Side-chain replacements in a minibinder against a bacterial sulfurtransferase

The target is a sulfurtransferase from Gammaproteobacteria, and the sequence used here may represent one domain of the protein.

Target sequence: MTNSVFDNTDFQVDCTWLKQHLDDTNLVVLDASMDNPVNKSKDQSCGVIPGTIRFDFSKHIVDVTASSPNTMPSAHVFEDKIQQLGINQDSHLVVYDKQGLFSAARAWFMFKTMGFDNVAILRGGLPAWQQQGFEVVESYAIPTVKGNFKVPQDKQLFVDKHYVLNAINNDDIQIVDARGYGRFSGQEAEPREGMRSGHIPNSLNLHYASLLEQGELLKKATLKQIFNELVPAPREFIFSCGSGVTACILALAAEVAGFDNVKVYDGSWSEWGKDKLLPIDSVSN

The binder is a helical miniprotein of 84 residues.

Starting sequence: SNVGKYYDKLFALYIRILKSRGGEGGNPEAAEKLLEIYRREFSKILKNSKNDEELEEKLYKLMKKYKSKLRKIGVYSDEDDEDE

This is the structural model for those sequences.
């Protein structure tokens, strides 16, 4: 177990902290922005924090054999890809995205599922960094030396459709859907042909955007209230969404709120909604 | 259909009531009273609406009602509306 310099209960660092530590030898800054985020408003104009390495879980750090997008790769593949980024066993990772808090949560959870805890999210992301007047540069840093990163432990926190199917009627497990109510309820048609509208049976809806204020996660006390109001303390949460990205925002929020048994259904609705053998429900009449 | 939009906006207002009940920028006593009434009214609309048109209309009216109530107790402002 490596000693983490990061807060085990918040999983985030402030822009001021990052500014003060940018020149630390073991610090690695990662941009986990997606090319086509759900909200496309601001991803092309911004530059990057000096020294940032690109963390691309859509095209590079991904299971290329999976039919679902953004599928978490095996421990062996993940280890090799992280080494290619120049990341070492003793590295301290700060992850951000260009939207505030969006896909950075997935990158964080990818390290978490592999047992690597020396990772934090930049509070407020690139927008907050720029708002404080801190420097940006035009280009990513390119790693020149392969790192020695090893996966400490595959905790298997990304779960598959079979795990989820077995969880539907388990009173100790609560499935929570990060999508907007329109898709959850079945009131909005899915844009892709053959995709059913609705949600996984017995799941609850908690739209990921409701956990954010100006690109930042809500405070711990508010997050505790939200989760306590949602369901009596389950032994386990499984978070789902459209494609396994915004569910990781809910996973982060749950961890900040003090829940330590969280899983993410990686396939999410892009898998479940297409598979006609899997049960669905809707909120209709 | 605007059902999803209005539902998500109503849930955001619910979060603001929860924040105010916890003492974050508000009036805890007023927030507690509003929370109980809000839960009841929201639940009734979800259970009792006959179709999507009625549901949409009732959610919109509830959203407007609670924006007004939260402004009166200082939990919501006109700036909060501009992120549409």
């Amino acid at each position: 177990m490596t000693n983490s310099v990061f807060d085990n209960t918040d999983f985030q660092v402030d822009c001021t902290w990052l500014k003060q530590h940018l020149d630390d030898t073991n610090l690695v800054v990662l941009d986990a922005s997606m090319d086509n985020p759900v909200n496309k408003s601001k991803d092309q104009s911004c530059g990057v924090i000096p020294g940032t390495i690109r963390f691309d879980f859509s095209k590079h750090i991904v299971d290329v054999t999976a039919s679902s997008p953004n599928t978490m790769p095996s421990a062996h593949v993940f280890e090799d890809k992280i080494q290619q980024l120049g990341i070492n066993q003793d590295s301290h990772l700060v992850v951000y995205d260009k939207q505030g808090l969006f896909s950075a949560a997935r990158a964080w959870f990818m390290f978490k599922t592999m047992g690597f805890d020396n990772v934090a999210i930049l509070r407020g992301g690139l927008p907050a960094w720029q708002q404080q007047g801190f420097e940006v540069v035009e280009s990513y840093a390119i790693p020149t030396v392969k790192g020695n990163f090893k996966v400490p432990q595959d905790k298997q926190l990304f779960v598959d459709k079979h795990y989820v199917l077995n969880a539907i009627n388990n009173d100790d497990i609560q499935i929570v859907d990060a999508r907007g109510y329109g898709r959850f309820s079945g009131q909005e048609a899915e844009p892709r042909e053959g995709m059913r509208s609705g949600h996984i049976p017995n799941s609850l809806n908690l739209h990921y955007a409701s956990l954010l204020e100006q690109g930042e996660l809500l405070k711990k006390a508010t997050l505790k209230q939200i989760f306590n109001e949602l369901v009596p303390a389950p032994r386990e949460f499984i978070f789902s969404c459209g494609s396994g990205v915004t569910a990781c925002i809910l996973a982060l929020a749950a961890e900040v709120a003090g829940f330590d048994n969280v899983k993410v259904y990686d396939g999410s609705w892009s898998e479940w909604g297409k598979d006609k053998l899997l049960p669905i429900d809707s909120v209709s009449n | 259909s605007n059902v999803g939009k209005y539902y998500d906006k109503l849930f955001a207002l619910y979060i603001r009531i929860l924040k105010s009940r916890g003492g974050e920028g508000g009036n805890p006593e007023a927030a507690e009273k509003l929370l109980e009434i809000y839960r009841r009214e929201f639940s009734k609309i979800l259970k009792n609406s006959k179709n999507d048109e009625e549901l949409e209309e009732k959610l919109y009216k509830l959203m407007k009602k609670y924006k007004s109530k939260l402004r009166k107790i200082g939990v919501y402002s006109d700036e909060d509306d501009e992120d549409e």

The site on the target runs from a patch around Tyr181 and Gln187, across Asn205, Leu206, His207 and Ser210, to a helix bearing Thr222, Gln225, Ile226 and Glu229. The starting binder lays its first helix along this mix of polar and nonpolar groups. All structures and effects on binding described here are computed predictions, presumably reasonable but not measured.

Each mutant is built on and compared with the reference, meaning the best design so far, which at first is the starting sequence.

1. Taken alone, the G4S mutant may well bind the target less tightly than the reference, according to the prediction. Gly4, near the start of the binder's first helix, only grazes the target's Tyr181, Gly182 and Glu188. With serine there, the binder cannot be placed reliably, so there are no new contacts to read. Glycine may allow a close approach that even a small side chain obstructs, and it stays.

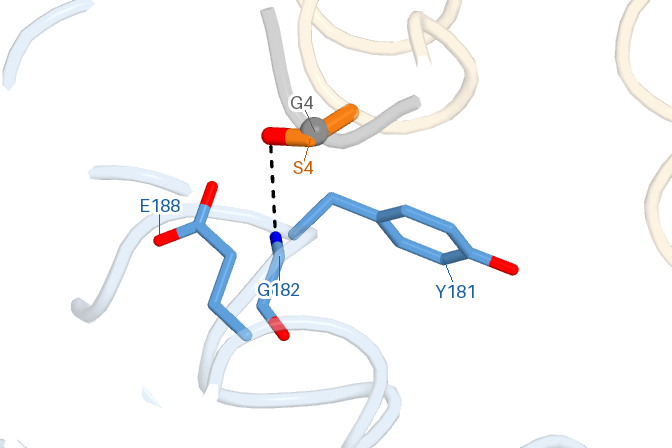
G4S beside the target's Tyr181, Gly182 and Glu188, with the old residue in gray, the new side chain in orange and target residues in blue. Here and below, any dashes link polar atoms that lie close in one sampled model; some don't hold up in repeat predictions, and the text doesn't count them.

2. The Y7M mutant versus the reference: the mutant is predicted to bind more weakly. Tyr7, about a turn further along the binder's helix, rests against the target's Tyr181, whereas the methionine version has no dependable modelled position. Methionine is hydrophobic but flexible, and probably a poor substitute for a flat ring meeting another ring. The binder keeps Tyr7.

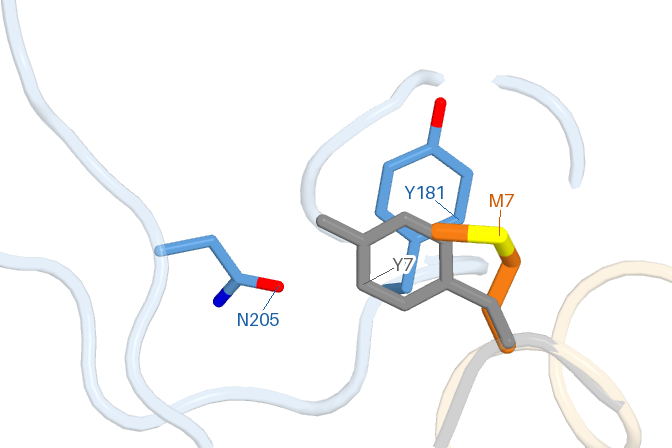
Y7M with the target's Tyr181 and Asn205.

3. Predicted binding to the target after L18H: reduced, tentatively. Leu18, in the binder's first helix, lies against the target's Ile226 and Glu229. The histidine mutant's placement is uncertain, but a polar ring seems ill suited to covering an isoleucine and the carbon stem of a glutamate. Leucine is retained.

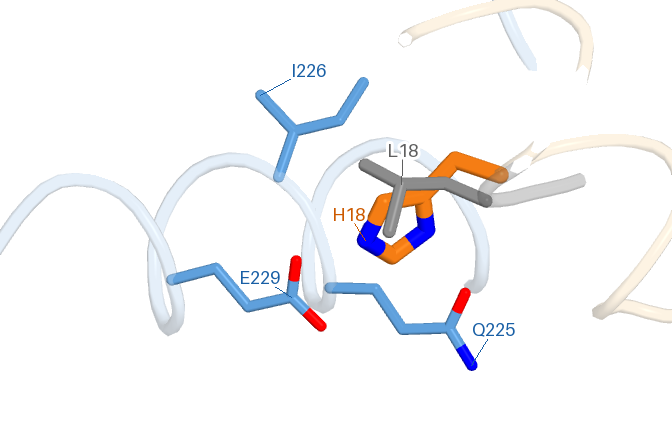
L18H with the target's Gln225, Ile226 and Glu229.

4. On its own, F11Q is predicted to give far tighter binding than the reference. Phe11, midway along the binder's first helix, sits against the target's Leu206 and Ser210. Glutamine keeps the Leu206 contact and adds hydrogen bonds to the target's backbone at Asn205 and His207. Elsewhere, binder Ile15 now meets target Ser210, and the backbone of binder Leu18 hydrogen-bonds to target Gln225. An amide can both donate and accept hydrogen bonds, so it probably satisfies backbone groups that phenylalanine cannot, perhaps seating the whole helix better. F11Q is carried forward in the new reference.

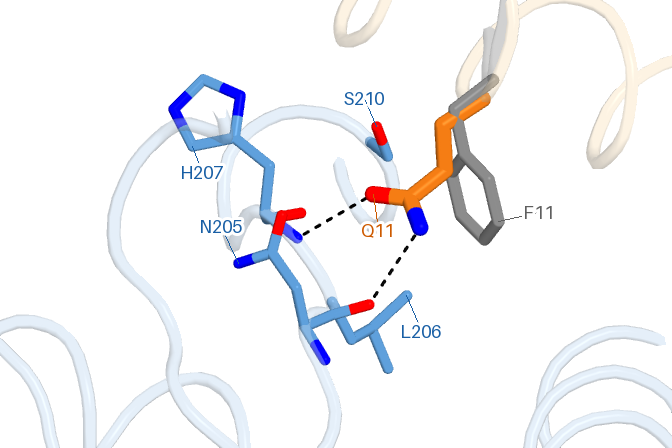
F11Q with the target's Asn205, Leu206, His207 and Ser210.

5. So, E24M versus the reference: the mutant is expected to bind far more weakly. Glu24, in the loop after the binder's first helix, leans on the target's Lys219, forms a salt bridge with it and hydrogen-bonds to the target's Thr222. Methionine yields no trustworthy arrangement of the complex. Being uncharged and poor at hydrogen bonding, it presumably cannot tether the loop as glutamate does, and the replacement is dropped.

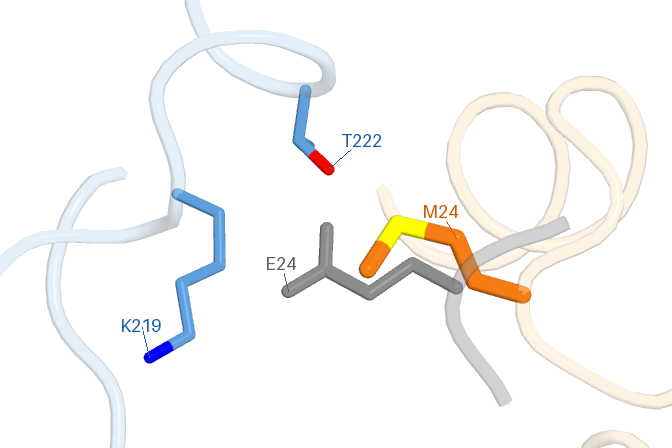
E24M with the target's Lys219 and Thr222.

6. Computed binding after Q11R: greatly reduced. The binder's Gln11 hydrogen-bonds to the target's backbone, whereas arginine merely brushes the target's Leu206 and Leu230. Binder Ile15 also leaves target Ser210, and binder Leu18 and Arg21 lose their hydrogen bonds to target Gln225. Polarity alone is apparently not enough: arginine is longer and charged, and its side chain donates hydrogen bonds without accepting them. Glutamine stays.

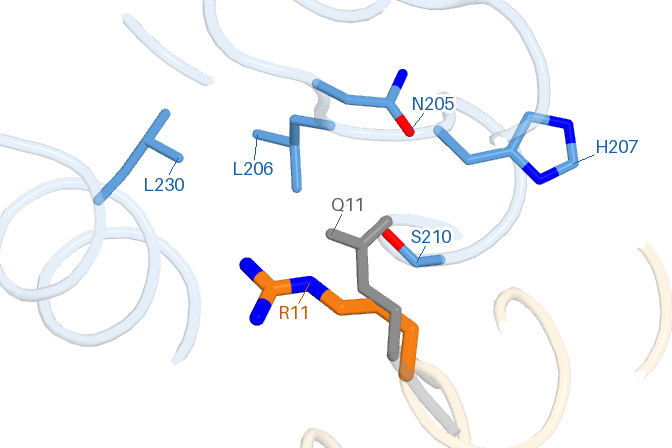
Q11R with the target's Asn205, Leu206, His207, Ser210 and Leu230.

7. Taken alone, the A12E mutant is predicted to bind less tightly than the reference. Ala12, in the binder's first helix, makes glancing contact with the target's Ser210, and glutamate finds no lasting partner. The contacts explain little here, though bringing an unpaired charge close to the interface could carry a cost. The reference keeps alanine.

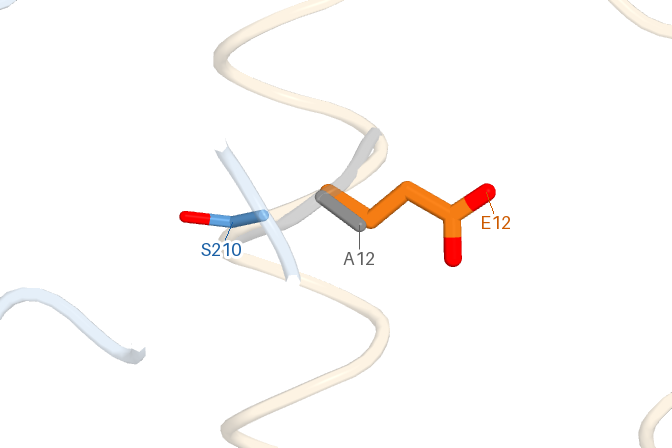
A12E with the target's Ser210.

8. The N51S mutant versus the reference: they are predicted to bind about the same. Asn51, in a binder loop, only skims the target's Asn285, and serine makes no consistent contact. Exchanging small polar residues at the rim probably leaves little to gain or lose. The replacement is not adopted.

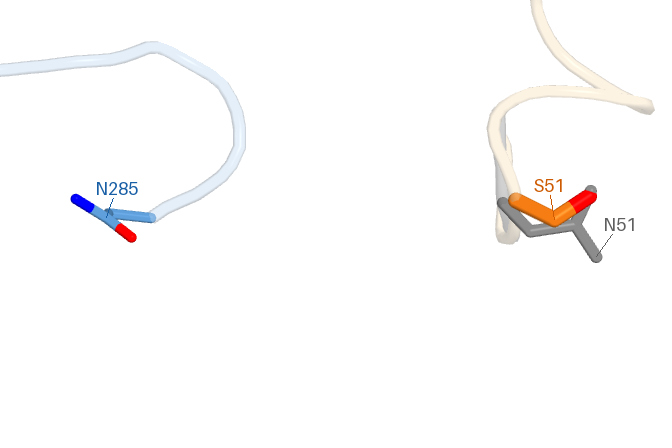
N51S with the target's Asn285.

9. Modelled binding to the target after E24N: sharply reduced. The binder's loop glutamate holds the target's Lys219 and Thr222, but asparagine engages neither steadily. The losses extend into the first helix, where binder Lys19 leaves target Thr222, and binder Leu18 and Arg21 no longer hydrogen-bond to target Gln225. Asparagine is polar but shorter and neutral, which suggests that reach, charge or both help secure this end of the helix. Glutamate remains.

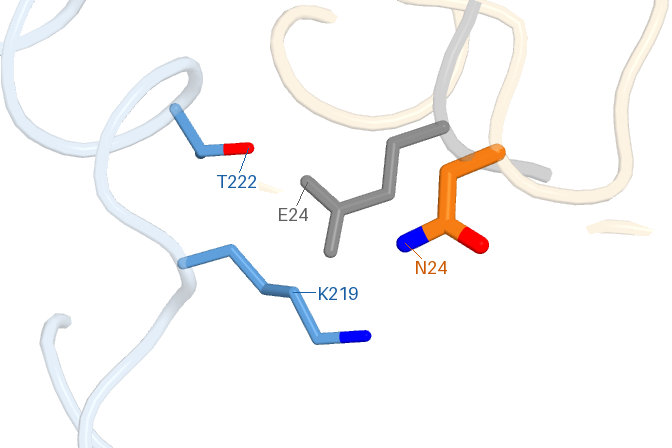
E24N with the target's Lys219 and Thr222.

10. By itself, D8I is expected to leave the binder far less tightly bound than the reference. Asp8, in the binder's first helix, nestles against the target's Gly180 and His207 and hydrogen-bonds to the backbone of target Tyr181. The mutant has no convincing placement. Isoleucine's side chain cannot accept that bond, and its branched bulk may also crowd the target's backbone. The binder keeps Asp8.

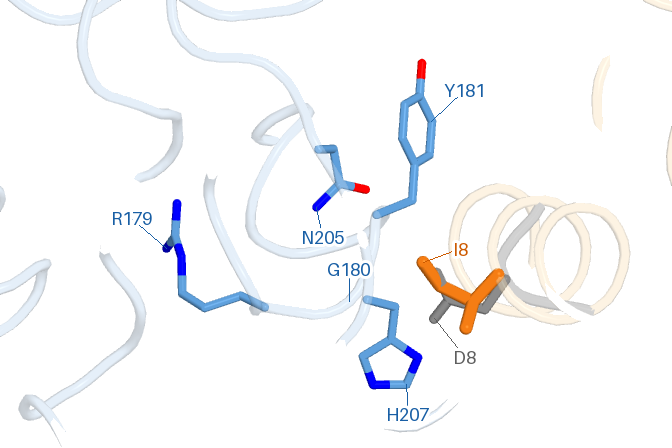
D8I, with the mutant laid onto the reference's pose, near the target's Arg179, Gly180, Tyr181, Asn205 and His207.

11. So, E24L versus the reference: predicted binding is far weaker for the mutant. Leucine can reproduce neither the loop glutamate's salt bridge to target Lys219 nor its hydrogen bond to target Thr222, and the binder's position becomes uncertain. As with methionine, hydrophobic bulk seems no substitute for these polar links. The reference stands.

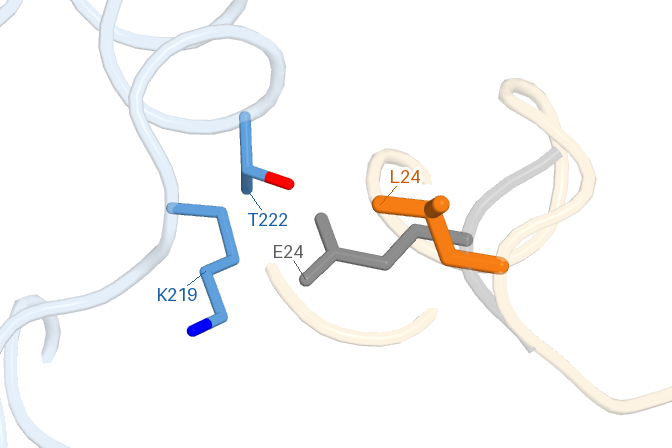
E24L with the target's Lys219 and Thr222.

12. Expected binding after Y14L: much reduced. Tyr14, in the binder's first helix, hydrogen-bonds to the target's Glu229, which leucine scarcely reaches. The salt bridge from binder Arg21 to that glutamate also disappears. A plausible reading is that the target's carboxylate loses polar partners and gets nothing in return. Leucine is not carried forward.

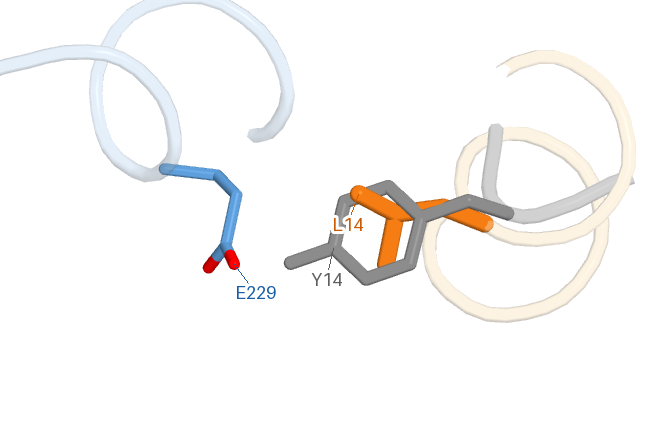
Y14L with the target's Glu229.

13. Taken alone, the E24H mutant is computed to bind far less tightly than the reference. Where glutamate ties the binder's loop to the target's Lys219 and Thr222, histidine gives no reliable bound arrangement. It can form hydrogen bonds but carries no negative charge, a lack it shares with methionine, asparagine and leucine. That pattern points to the carboxylate as the likely requirement, and the binder keeps Glu24.

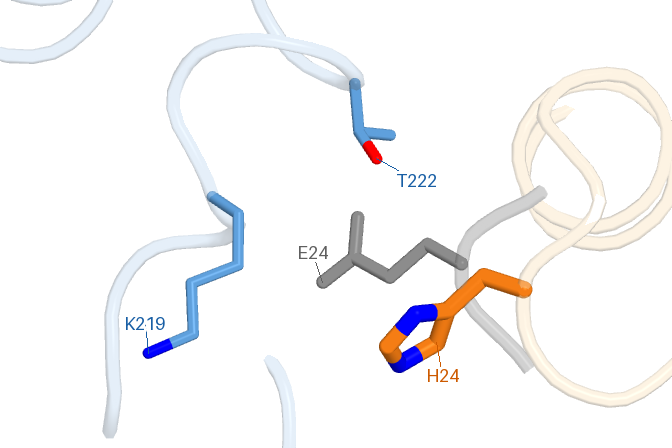
E24H with the target's Lys219 and Thr222.

14. The Y14K mutant versus the reference: the mutant is predicted to bind more tightly. In place of tyrosine's hydrogen bond, the binder's Lys14 lies along the target's Glu229 and forms a salt bridge with it. Binder Arg21 loses its own bridge to that glutamate, just as in Y14L, so that loss alone is unlikely to explain the leucine result. The difference is probably that lysine supplies a positive partner of its own. Y14K joins F11Q in the reference.

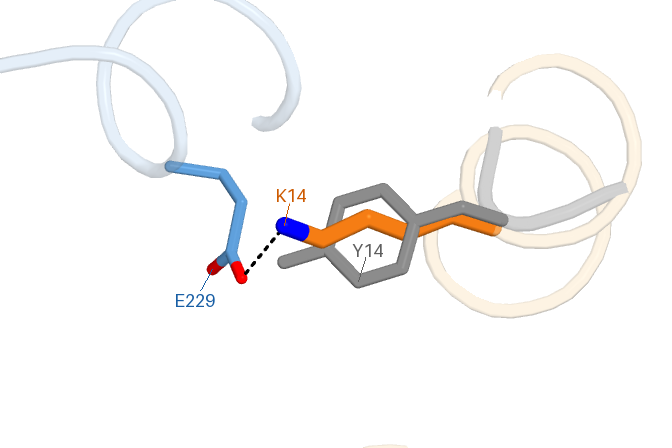
Y14K with the target's Glu229.

15. Predicted binding to the target after D52E: about unchanged, tentatively. Asp52, in the binder's third helix, hydrogen-bonds to the target's Gln187 and Asn285, while the longer glutamate touches them only lightly. The contacts do not explain why this costs so little, although hydrogen bonds that compete with water are often worth little. Aspartate stays.

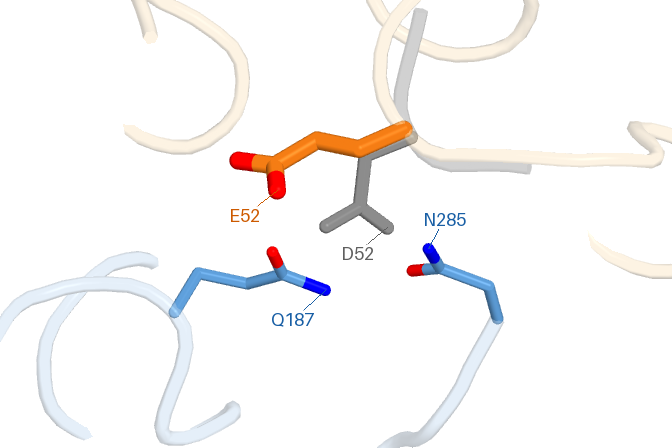
D52E with the target's Gln187 and Asn285.

16. On its own, G22A may well make the binder hold more tightly than the reference, the prediction indicates. Gly22, at the end of the binder's first helix, hardly meets the target's Gln225, whereas alanine fits against both Ala221 and Gln225 of the target. The backbone hydrogen bond from binder Leu18 to target Gln225 is lost. The added methyl group probably outweighs this by filling a small gap, and alanine may also steady the helix. G22A is carried forward.

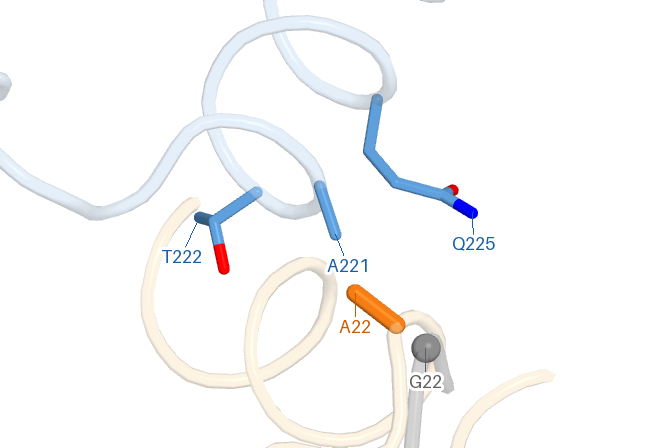
G22A with the target's Ala221, Thr222 and Gln225.

The best design overall is F11Q/Y14K/G22A. Its interface is modelled with confidence, and it is predicted to bind far more tightly than the starting design.

Final sequence: SNVGKYYDKLQALKIRILKSRAGEGGNPEAAEKLLEIYRREFSKILKNSKNDEELEEKLYKLMKKYKSKLRKIGVYSDEDDEDE

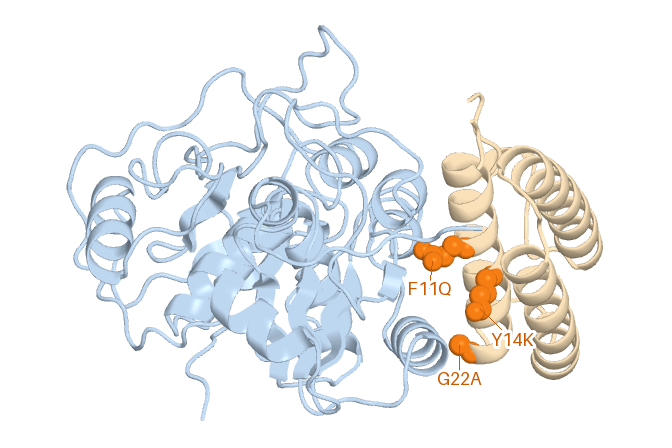
The whole final complex, with the target in pale blue, the binder in pale orange and the side chains of F11Q/Y14K/G22A as orange spheres.

For this target, the predictions favor a binder whose first helix and following loop carry most of the interface. Near the target's Tyr181, they prefer glycine at binder position 4, an aromatic ring at 7 and a short hydrogen-bond acceptor, aspartate, at 8. At binder position 11 they strongly favor glutamine, whose amide can pair with the target's backbone at Asn205 and His207. Along the target's helix, the preferred binder residues are lysine at 14 facing Glu229, hydrophobic leucine at 18 over Ile226, and small alanine at 22 against Ala221 and Gln225. Glutamate at binder position 24, beside the target's Lys219 and Thr222, is favored by a wide margin over every alternative tried. Binder positions 51 and 52 tolerate the conservative replacements tested.

The predictions argue against removing the binder's carboxylates at 8 and 24, putting a bulky ring or a long cation at 11, or facing the target's Glu229 with a nonpolar side chain at 14. They also disfavor serine at binder position 4, methionine at 7, an unpartnered acid at 12 and a polar ring at 18.